Side-chain chemistry at a nanobody interface with a bacterial DUF86 protein

A binder at this site on a bacterial DUF86 domain-containing protein has two kinds of surface to match. The largely helical face exposes a hydrophobic patch, and around it lie lysine, arginine, histidine and asparagine side chains that generally need polar partners when water is displaced. Every effect described here rests on scoring the interface of a predicted structure, so both structures and outcomes are computed, not measured.

The target sequence is MSKNYTKQDSIILNLQRACEACIDLAMHIVAEQKFGLPQHSRDAFSLLEEHGVISSAVSKKMKAMVGFRNIAVHDYQQLNLGILQAIVEHHLDDFKQFTKAILDYAKKNS

The starting nanobody is QVQLQESGGGLVQAGGSLRLSCAASGSSIEDMVAGWYRQAPGKQREFVAISIGDTTGYAGSVKGRFTISRDNAKNTVYLQMNSLEPEDTAVYYCNVNDDEDSYWGQGTQVTVSA

Predicted complex (target, then binder):
């Protein structure tokens, strides 16, 4: 019962790690392909979208999830564990869609 | 550089309804996380509703009575509040977040009389 903070910290850490991995992948492709010089993580997703690496739908989902990560890291006290967990679980597929798009792109360009 | 303006608050009798609006200017909020929070006198600000992509979430105390929605063409977020109770009395704040910044409106007062 009183384990909500420990579960909450674990969920936030996993969300943070997932977002950072996706950001790192995006930044890597942008740099490798010379698509531009992103100032922020959302710029990297926009550059991938503009160059056809990810769809507009995937780009919007990723931008939303990194915005949610910002809330979870800085203001998680305002969200209860149930809401945090439900949103993360509902959007796990978003990370998979992004990763698949990156892998598909890498196969075509290897 | 997002500026948020809430409107639609006021005095309403218990059982009534209100719709809050949060108009954004400066930049599009379509790709941002949007939410509503409220603060009653002498209490900490508390979560009410969140919209992320095509997902919505609600605090238990408002679930089934409140609905968050968006109109991206108007760059606006809404909170439809039905079956209002005196415990819903608070200043309601609109919030949006991108990857680096959190933006808040000035708030709109909602007062629910018995």
């Amino acid at each position: 019962m009183s384990k909500n903070y420990t579960k909450q910290d674990s969920i936030i850490l996993n969300l943070q790690r997932a977002c950072e991995a996706c950001i790192d992948l995006a930044m890597h492709i942008v740099a490798e392909q010379k698509f531009g010089l992103p100032q922020h993580s959302r710029d990297a997703f926009s550059l991938l979208e503009e160059h056809g690496v990810i769809s507009s739908a995937v780009s919007k989902k990723m931008k939303a999830m990194v915005g949610f990560r910002n809330i979870a890291v800085h203001d998680y006290q305002q969200l209860n564990l149930g809401i945090l967990q439900a949103i993360v679980e509902h959007h796990l597929d978003d990370f998979k869609q992004f990763t698949k798009a990156i892998l598909d792109y890498a196969k075509k360009n290897s | 550089q997002v500026q948020l303006q809430e409107s639609g608050g006021g005095l309403v009798q218990a059982g009534g309804s209100l719709r809050l609006s949060c108009a954004a200017s400066g930049s599009s909020i379509e790709d941002m996380v949007a939410g509503w929070y409220r603060q009653a006198p002498g209490k900490q600000r508390e979560f009410v509703a969140i919209s992320i992509g095509d997902t919505t979430g609600y605090a238990g105390s408002v679930k089934g009575r409140f609905t968050i929605s968006r109109d991206n063409a108007k760059n606006t977020v809404y909170l439809q509040m039905n079956s209002l109770e005196p415990e819903d009395t608070a200043v309601y704040y609109c919030n949006v977040n991108d990857d680096e910044d959190s933006y808040w409106g000035q708030g709109t007062q909602v007062t629910v009389s018995a």

Numbering is sequential along each chain and follows no antibody scheme. At the outset, binder Val33, Phe47, Ile50 and Ile52 cover the patch, which includes target Phe68, Ile71, Ile83 and Ile87. Glu30 and Asp31 of CDR1 pair with target Lys60 and Lys63, Thr55 of CDR2 meets target His90 and His91, and an acidic CDR3 reaches target His40, Ser41, Arg42 and Asn70. Each step mutates the baseline, the best design so far, and is compared with it.

The first step, D101T/S102H in CDR3, is inferior by the score. Both original residues only graze target Asn70. His102 now rests against target Asn70 and Ile71, while Thr101 finds no stable partner. The added contact brings no net gain, and the contacts do not show why.

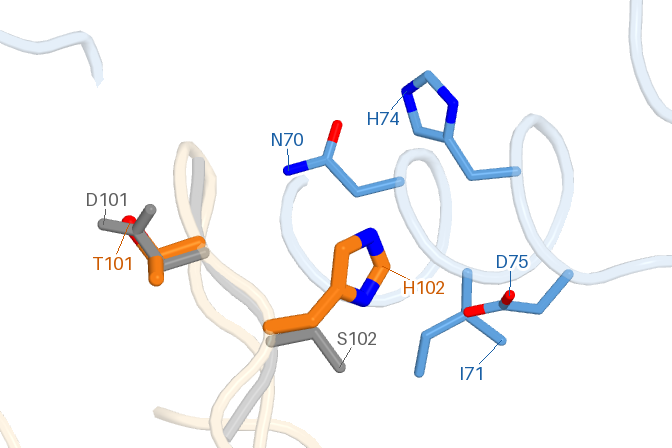
D101T/S102H, with old side chains in gray, new ones in orange, and target Asn70, Ile71, His74 and Asp75 in blue. Only one of the repeated predictions is pictured each time, with dashes for its possible hydrogen bonds; only those that persist from model to model count as bonds in the text.

N97W is predicted to be deleterious. Binder Asn97 hydrogen-bonds to target Asn70 and touches Ile71. Tryptophan touches both and extends to target His74 and Asp75, but loses the hydrogen bond. Its broader surface may not compensate for removing a polar partner.

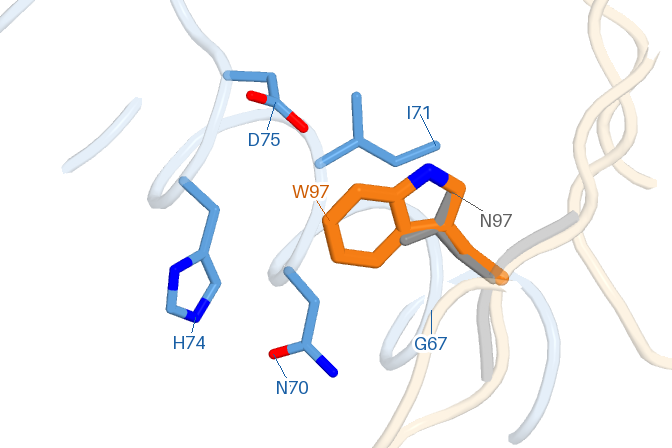
N97W beside target Asn70, Ile71, His74 and Asp75.

By the score, D99E is inferior. Binder Asp99 hydrogen-bonds to the side chain of target Ser41 and the backbone of Ser41 and Arg42. Of these bonds, glutamate keeps only that to the Ser41 backbone. Since the charge is unchanged, the extra methylene probably misplaces the carboxylate.

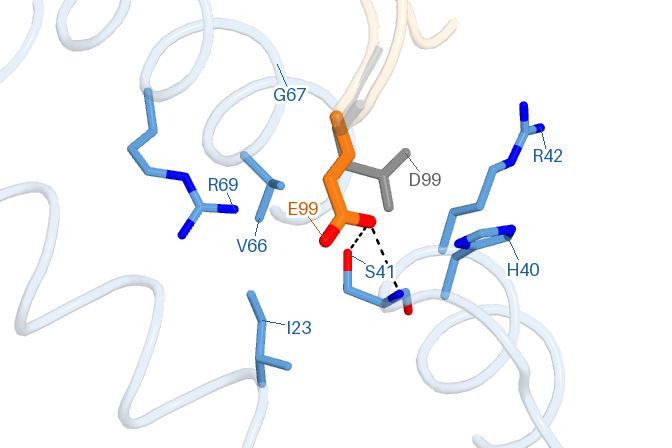
D99E with target Ser41, Arg42 and Val66.

V33I/D101Y is predicted to be strongly deleterious. Ile33 adds target Ala64 to the valine's contacts, and Tyr101 makes a backbone hydrogen bond with target Asn70. However, binder Ile50 leaves target Phe68 and Ile87, and binder Phe47 leaves target Leu79. Added bulk may shift the whole hydrophobic face, though neither mutation is isolated.

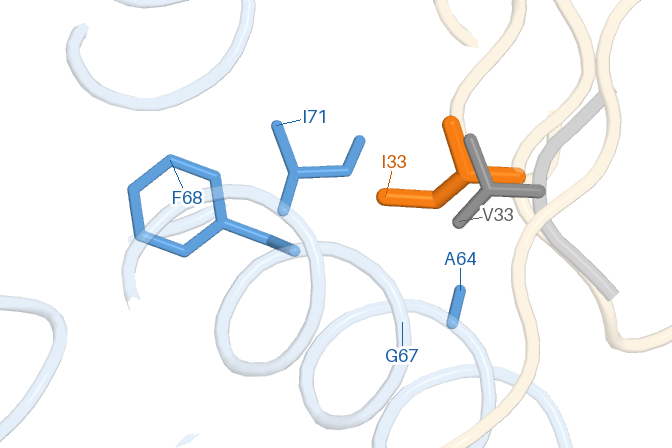
V33I among target Ala64, Gly67, Phe68 and Ile71.

The pair E30R/E100D scores as inferior. Arg30 replaces a salt bridge to target Lys60 with a nearby like charge. The shorter Asp100 loses the glutamate's hydrogen bond to target His40. Either loss could account for the result.

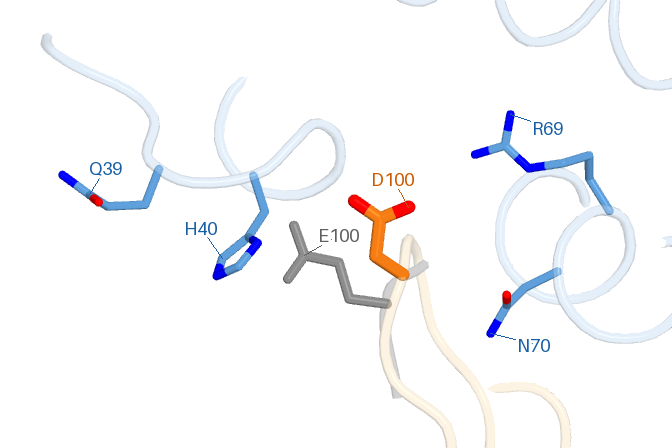
E100D near target His40 and Asn70.

For N97F/D99Y, the predicted effect is severely deleterious. Aromatic rings replace the side chains that hydrogen-bonded to target Asn70, Ser41 and Arg42. The complex cannot be placed reliably, so there are no new contacts to interpret.

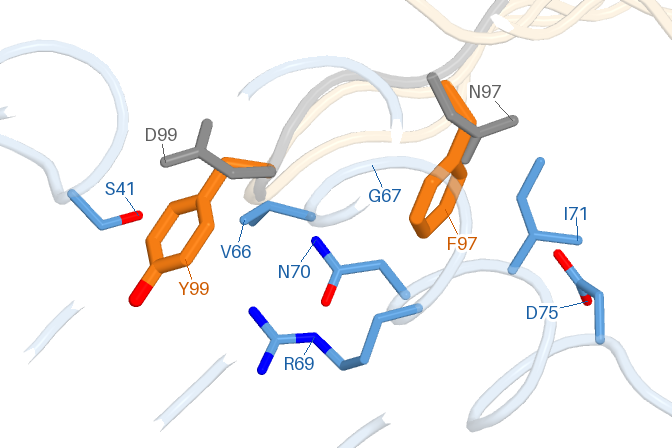
N97F/D99Y with target Ser41, Val66, Asn70 and Ile71.

I52V in CDR2 is superior by the score and becomes the baseline. Valine gives up target Met65 but retains Ala64, Phe68 and Ile87, and gains a backbone hydrogen bond with His91. Binder Ile50 meanwhile loses contact with target Ile87. Trimming one carbon may let the loop settle while the patch stays covered.

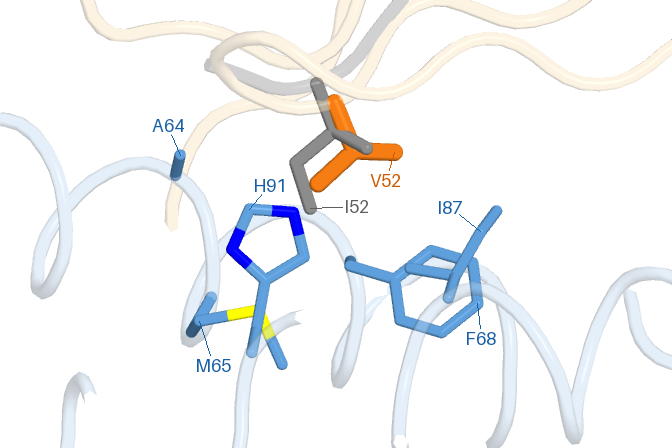
I52V against target Ala64, Met65, Phe68, Ile87 and His91.

V52I/E100Q is predicted to be deleterious. Restoring isoleucine removes the backbone bond with target His91, consistent with the preceding step. Gln100 still touches target His40 but no longer hydrogen-bonds to it, and binder Asp99 loses a salt bridge to target Arg42, so both loops may contribute.

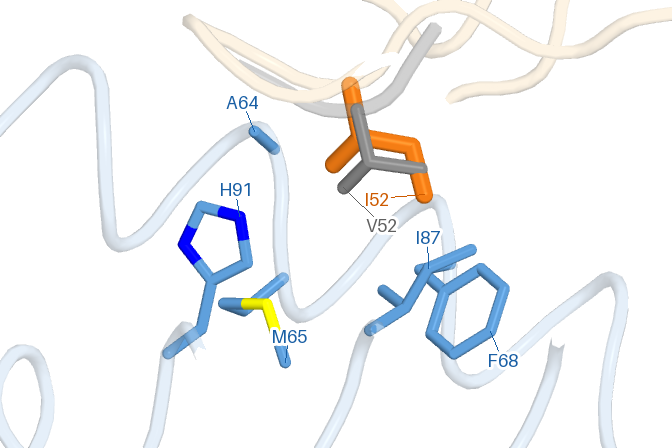
V52I with target Phe68, Ile87 and His91.

M32K/T55S is predicted to be beneficial, and both mutations are carried forward. Neither methionine nor lysine at binder position 32 holds a persistent target contact here. Ser55 keeps the threonine's hydrogen bond to target His91 but loses the bond to His90 and the contact with Ile87. Farther away, binder Asp99 gains a backbone bond with target Asn70. These changes do not clearly explain the gain or assign it to either mutation.

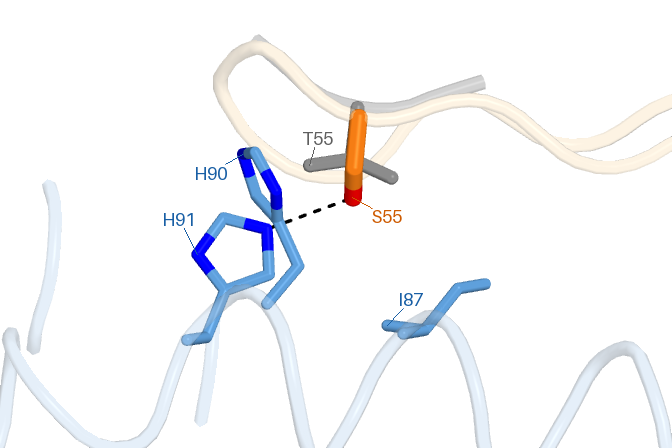
T55S beside target Ile87, His90 and His91.

V52Q/G53M gives a design that is inferior by the score. Gln52 keeps the backbone bond with target His91 but loses Ile87. Met53 reaches target Lys60, Lys61, Ala64 and His91, where glycine made little contact. A polar amide against target Phe68 is a plausible cost, although the methionine cannot be excluded.

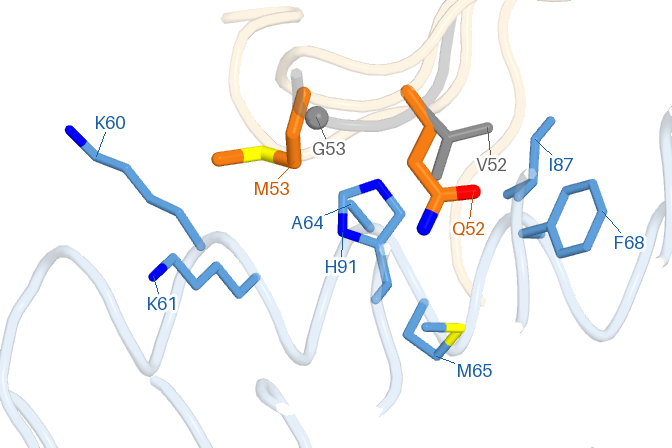
V52Q/G53M with target Lys60, Lys61, Phe68, Ile87 and His91.

The prediction for S55D/E100D is strongly deleterious. Asp55 hydrogen-bonds to target His90 and His91, and Asp100 this time retains a bond to target His40. The visible losses fall on neighbours: binder Val52 loses its backbone bond with His91, and binder Asp54 its bond to His90. A second carboxylate beside Asp54 may distort CDR2.

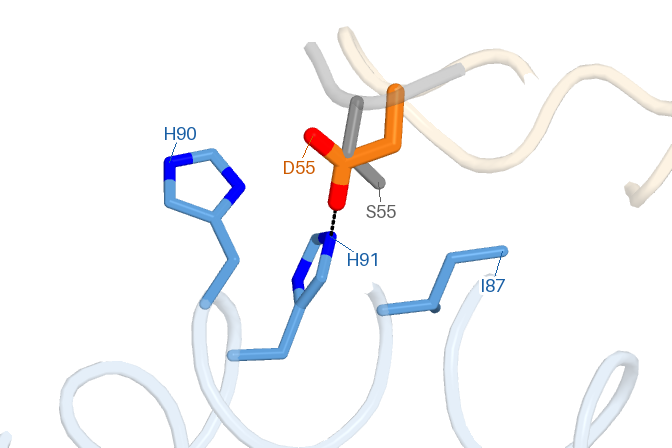
S55D near target Ile87, His90 and His91.

V52Y/E100Y is far inferior by the score. No dependable arrangement of the complex emerges. Tyrosine may be too large for the valine's place against target Phe68 and Ile87, but the glutamate that bonded to target His40 is also gone.

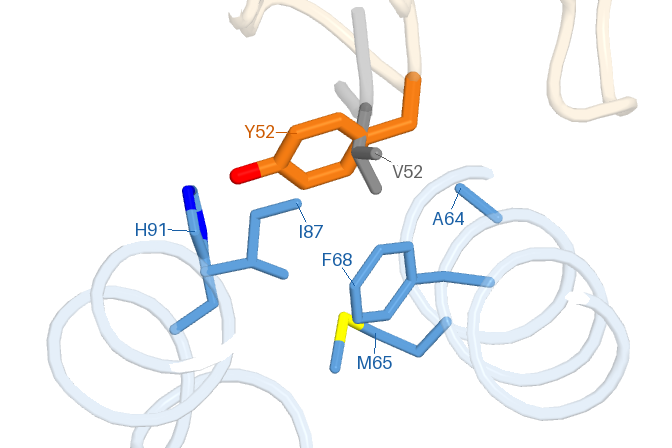
V52Y with target Ala64, Phe68, Ile87 and His91.

G53F is predicted to be neutral, and the baseline keeps its glycine. That residue only brushes target Ala64 and His91, whereas phenylalanine lies against target Lys60 and Lys61. There appears to be room for a ring, but contact with these flexible lysines may be worth little.

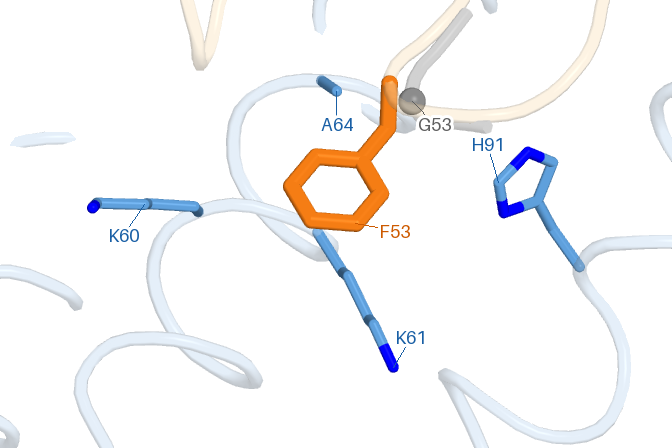
G53F beside target Lys60, Lys61, Ala64 and His91.

With D31F/D98L, the design is markedly inferior by the score. Phe31 still touches target Lys60 but forfeits the salt bridge to Lys63 and a bond between its own backbone and that of Ala64. Leu98 rests on target Arg42 and loses the backbone bond with Asn70. Binder Glu100 also leaves target His40. A new salt bridge from binder Asp101 to Arg42 apparently cannot offset these polar losses.

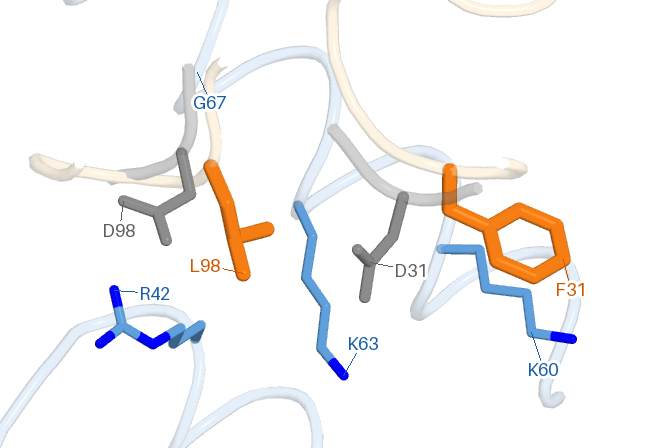
D31F/D98L with target Arg42, Lys60 and Lys63.

G53I/N97Q is predicted to be beneficial and forms the new baseline. Unlike glycine, Ile53 packs against target Lys61, Ala64, Met65 and His91. Gln97 adds target Gly67 and Asn70 to the asparagine's contact with Ile71 while remaining an amide. Improved packing at either position may be responsible. Binder Val52 loses its backbone bond with His91, so that bond seems dispensable in this setting.

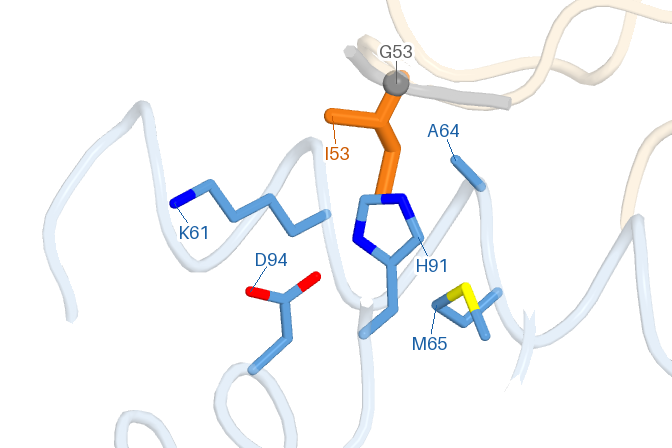
G53I among target Lys61, Ala64, Met65 and His91.

I53W/D98S is inferior by the score. Tryptophan leaves target Ala64 and Met65 and picks up Lys60, exchanging nonpolar neighbours for a charged one. Ser98 makes its backbone bond with target Arg42 instead of Asn70, and binder Asp99 and Glu100 lose packing against target Val66 and His40, respectively. The cost could arise in either loop.

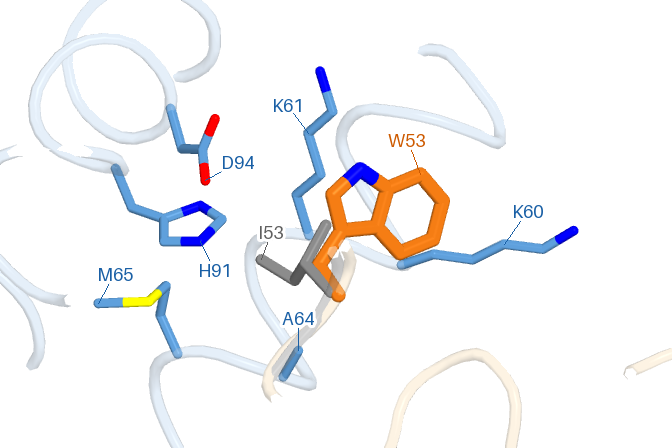
I53W with target Lys60, Lys61, Ala64, Met65 and His91.

G57A leaves the score essentially unchanged and is not retained. The added methyl turns a glancing approach to target Ile83 into a packing contact, apparently too minor to matter.

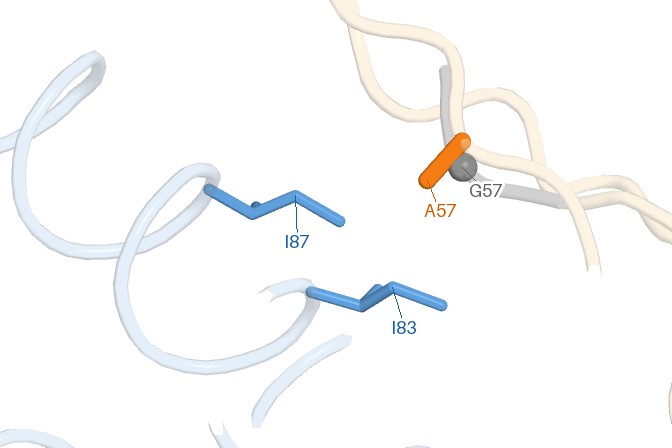
G57A near target Ile83 and Ile87.

K32V/G57N is predicted to be deleterious. Val32 removes a positive charge that now lies near target Arg42, but makes no lasting contact itself. Asn57 meets target Ile83, as alanine did, while binder Ile50 loses target Ile71. An amide may suit this nonpolar spot poorly, or Lys32 may help in a way the contacts do not reveal.

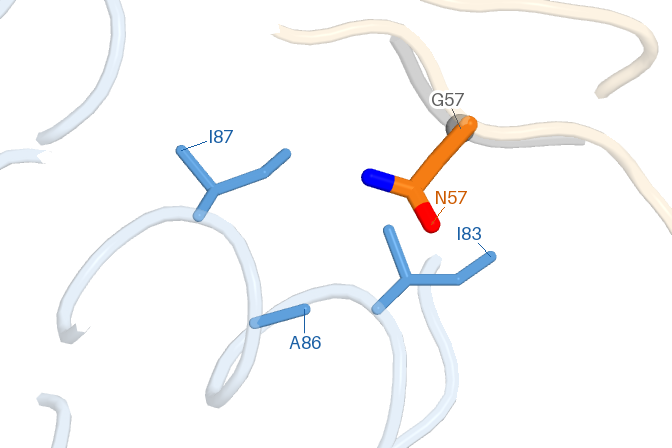
G57N beside target Ile83, Ala86 and Ile87.

The best design overall carries M32K/I52V/G53I/T55S/N97Q. It is far superior to the starting nanobody by the score, and its interface is predicted with confidence.

Its sequence is QVQLQESGGGLVQAGGSLRLSCAASGSSIEDKVAGWYRQAPGKQREFVAISVIDSTGYAGSVKGRFTISRDNAKNTVYLQMNSLEPEDTAVYYCNVQDDEDSYWGQGTQVTVSA

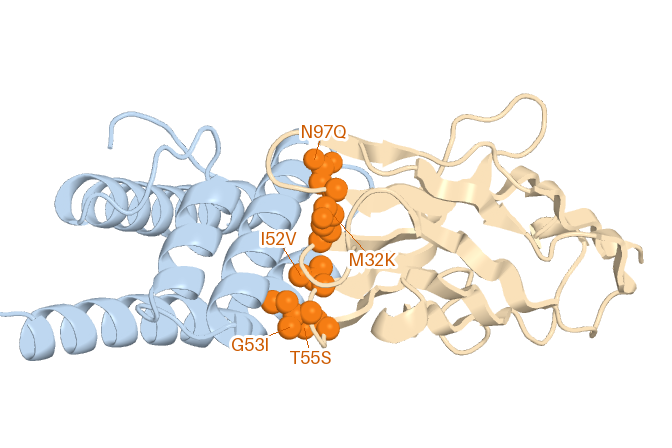
The whole final complex, with the target in pale blue, the binder in pale orange and side chains that differ from the start as orange spheres.

The predictions favor a closely fitted hydrophobic centre, with binder Val33, Phe47, Ile50 and Val52 covering target Phe68, Ile71, Leu79, Ile83 and Ile87. Valine is preferred to isoleucine at position 52, the only gain traced to a single mutation. The best design also has an aliphatic Ile53 reaching target Ala64 and Met65, a small hydroxyl-bearing Ser55 at target His91, and the amide of Gln97 beside target Asn70 and Ile71. Each of these arrived with another mutation, as did Lys32, whose role is unexplained.

Around this centre, the predictions favor acidic binder residues of particular lengths: Glu30 for target Lys60, Asp31 for Lys63 and Arg42, Asp99 for Ser41 and the adjoining backbone, and Glu100 for His40. Binder Asp54 and Asp98 add hydrogen bonds with target His90 and Asn70. Single mutations argue against lengthening Asp99 or placing tryptophan at position 97. Paired mutations argue, less directly, against removing or reversing the acidic charges, adding an acid at position 55, or enlarging positions 33 and 52. Extra contact alone is a poor guide on this target, especially when it displaces existing polar partners or hydrophobic packing.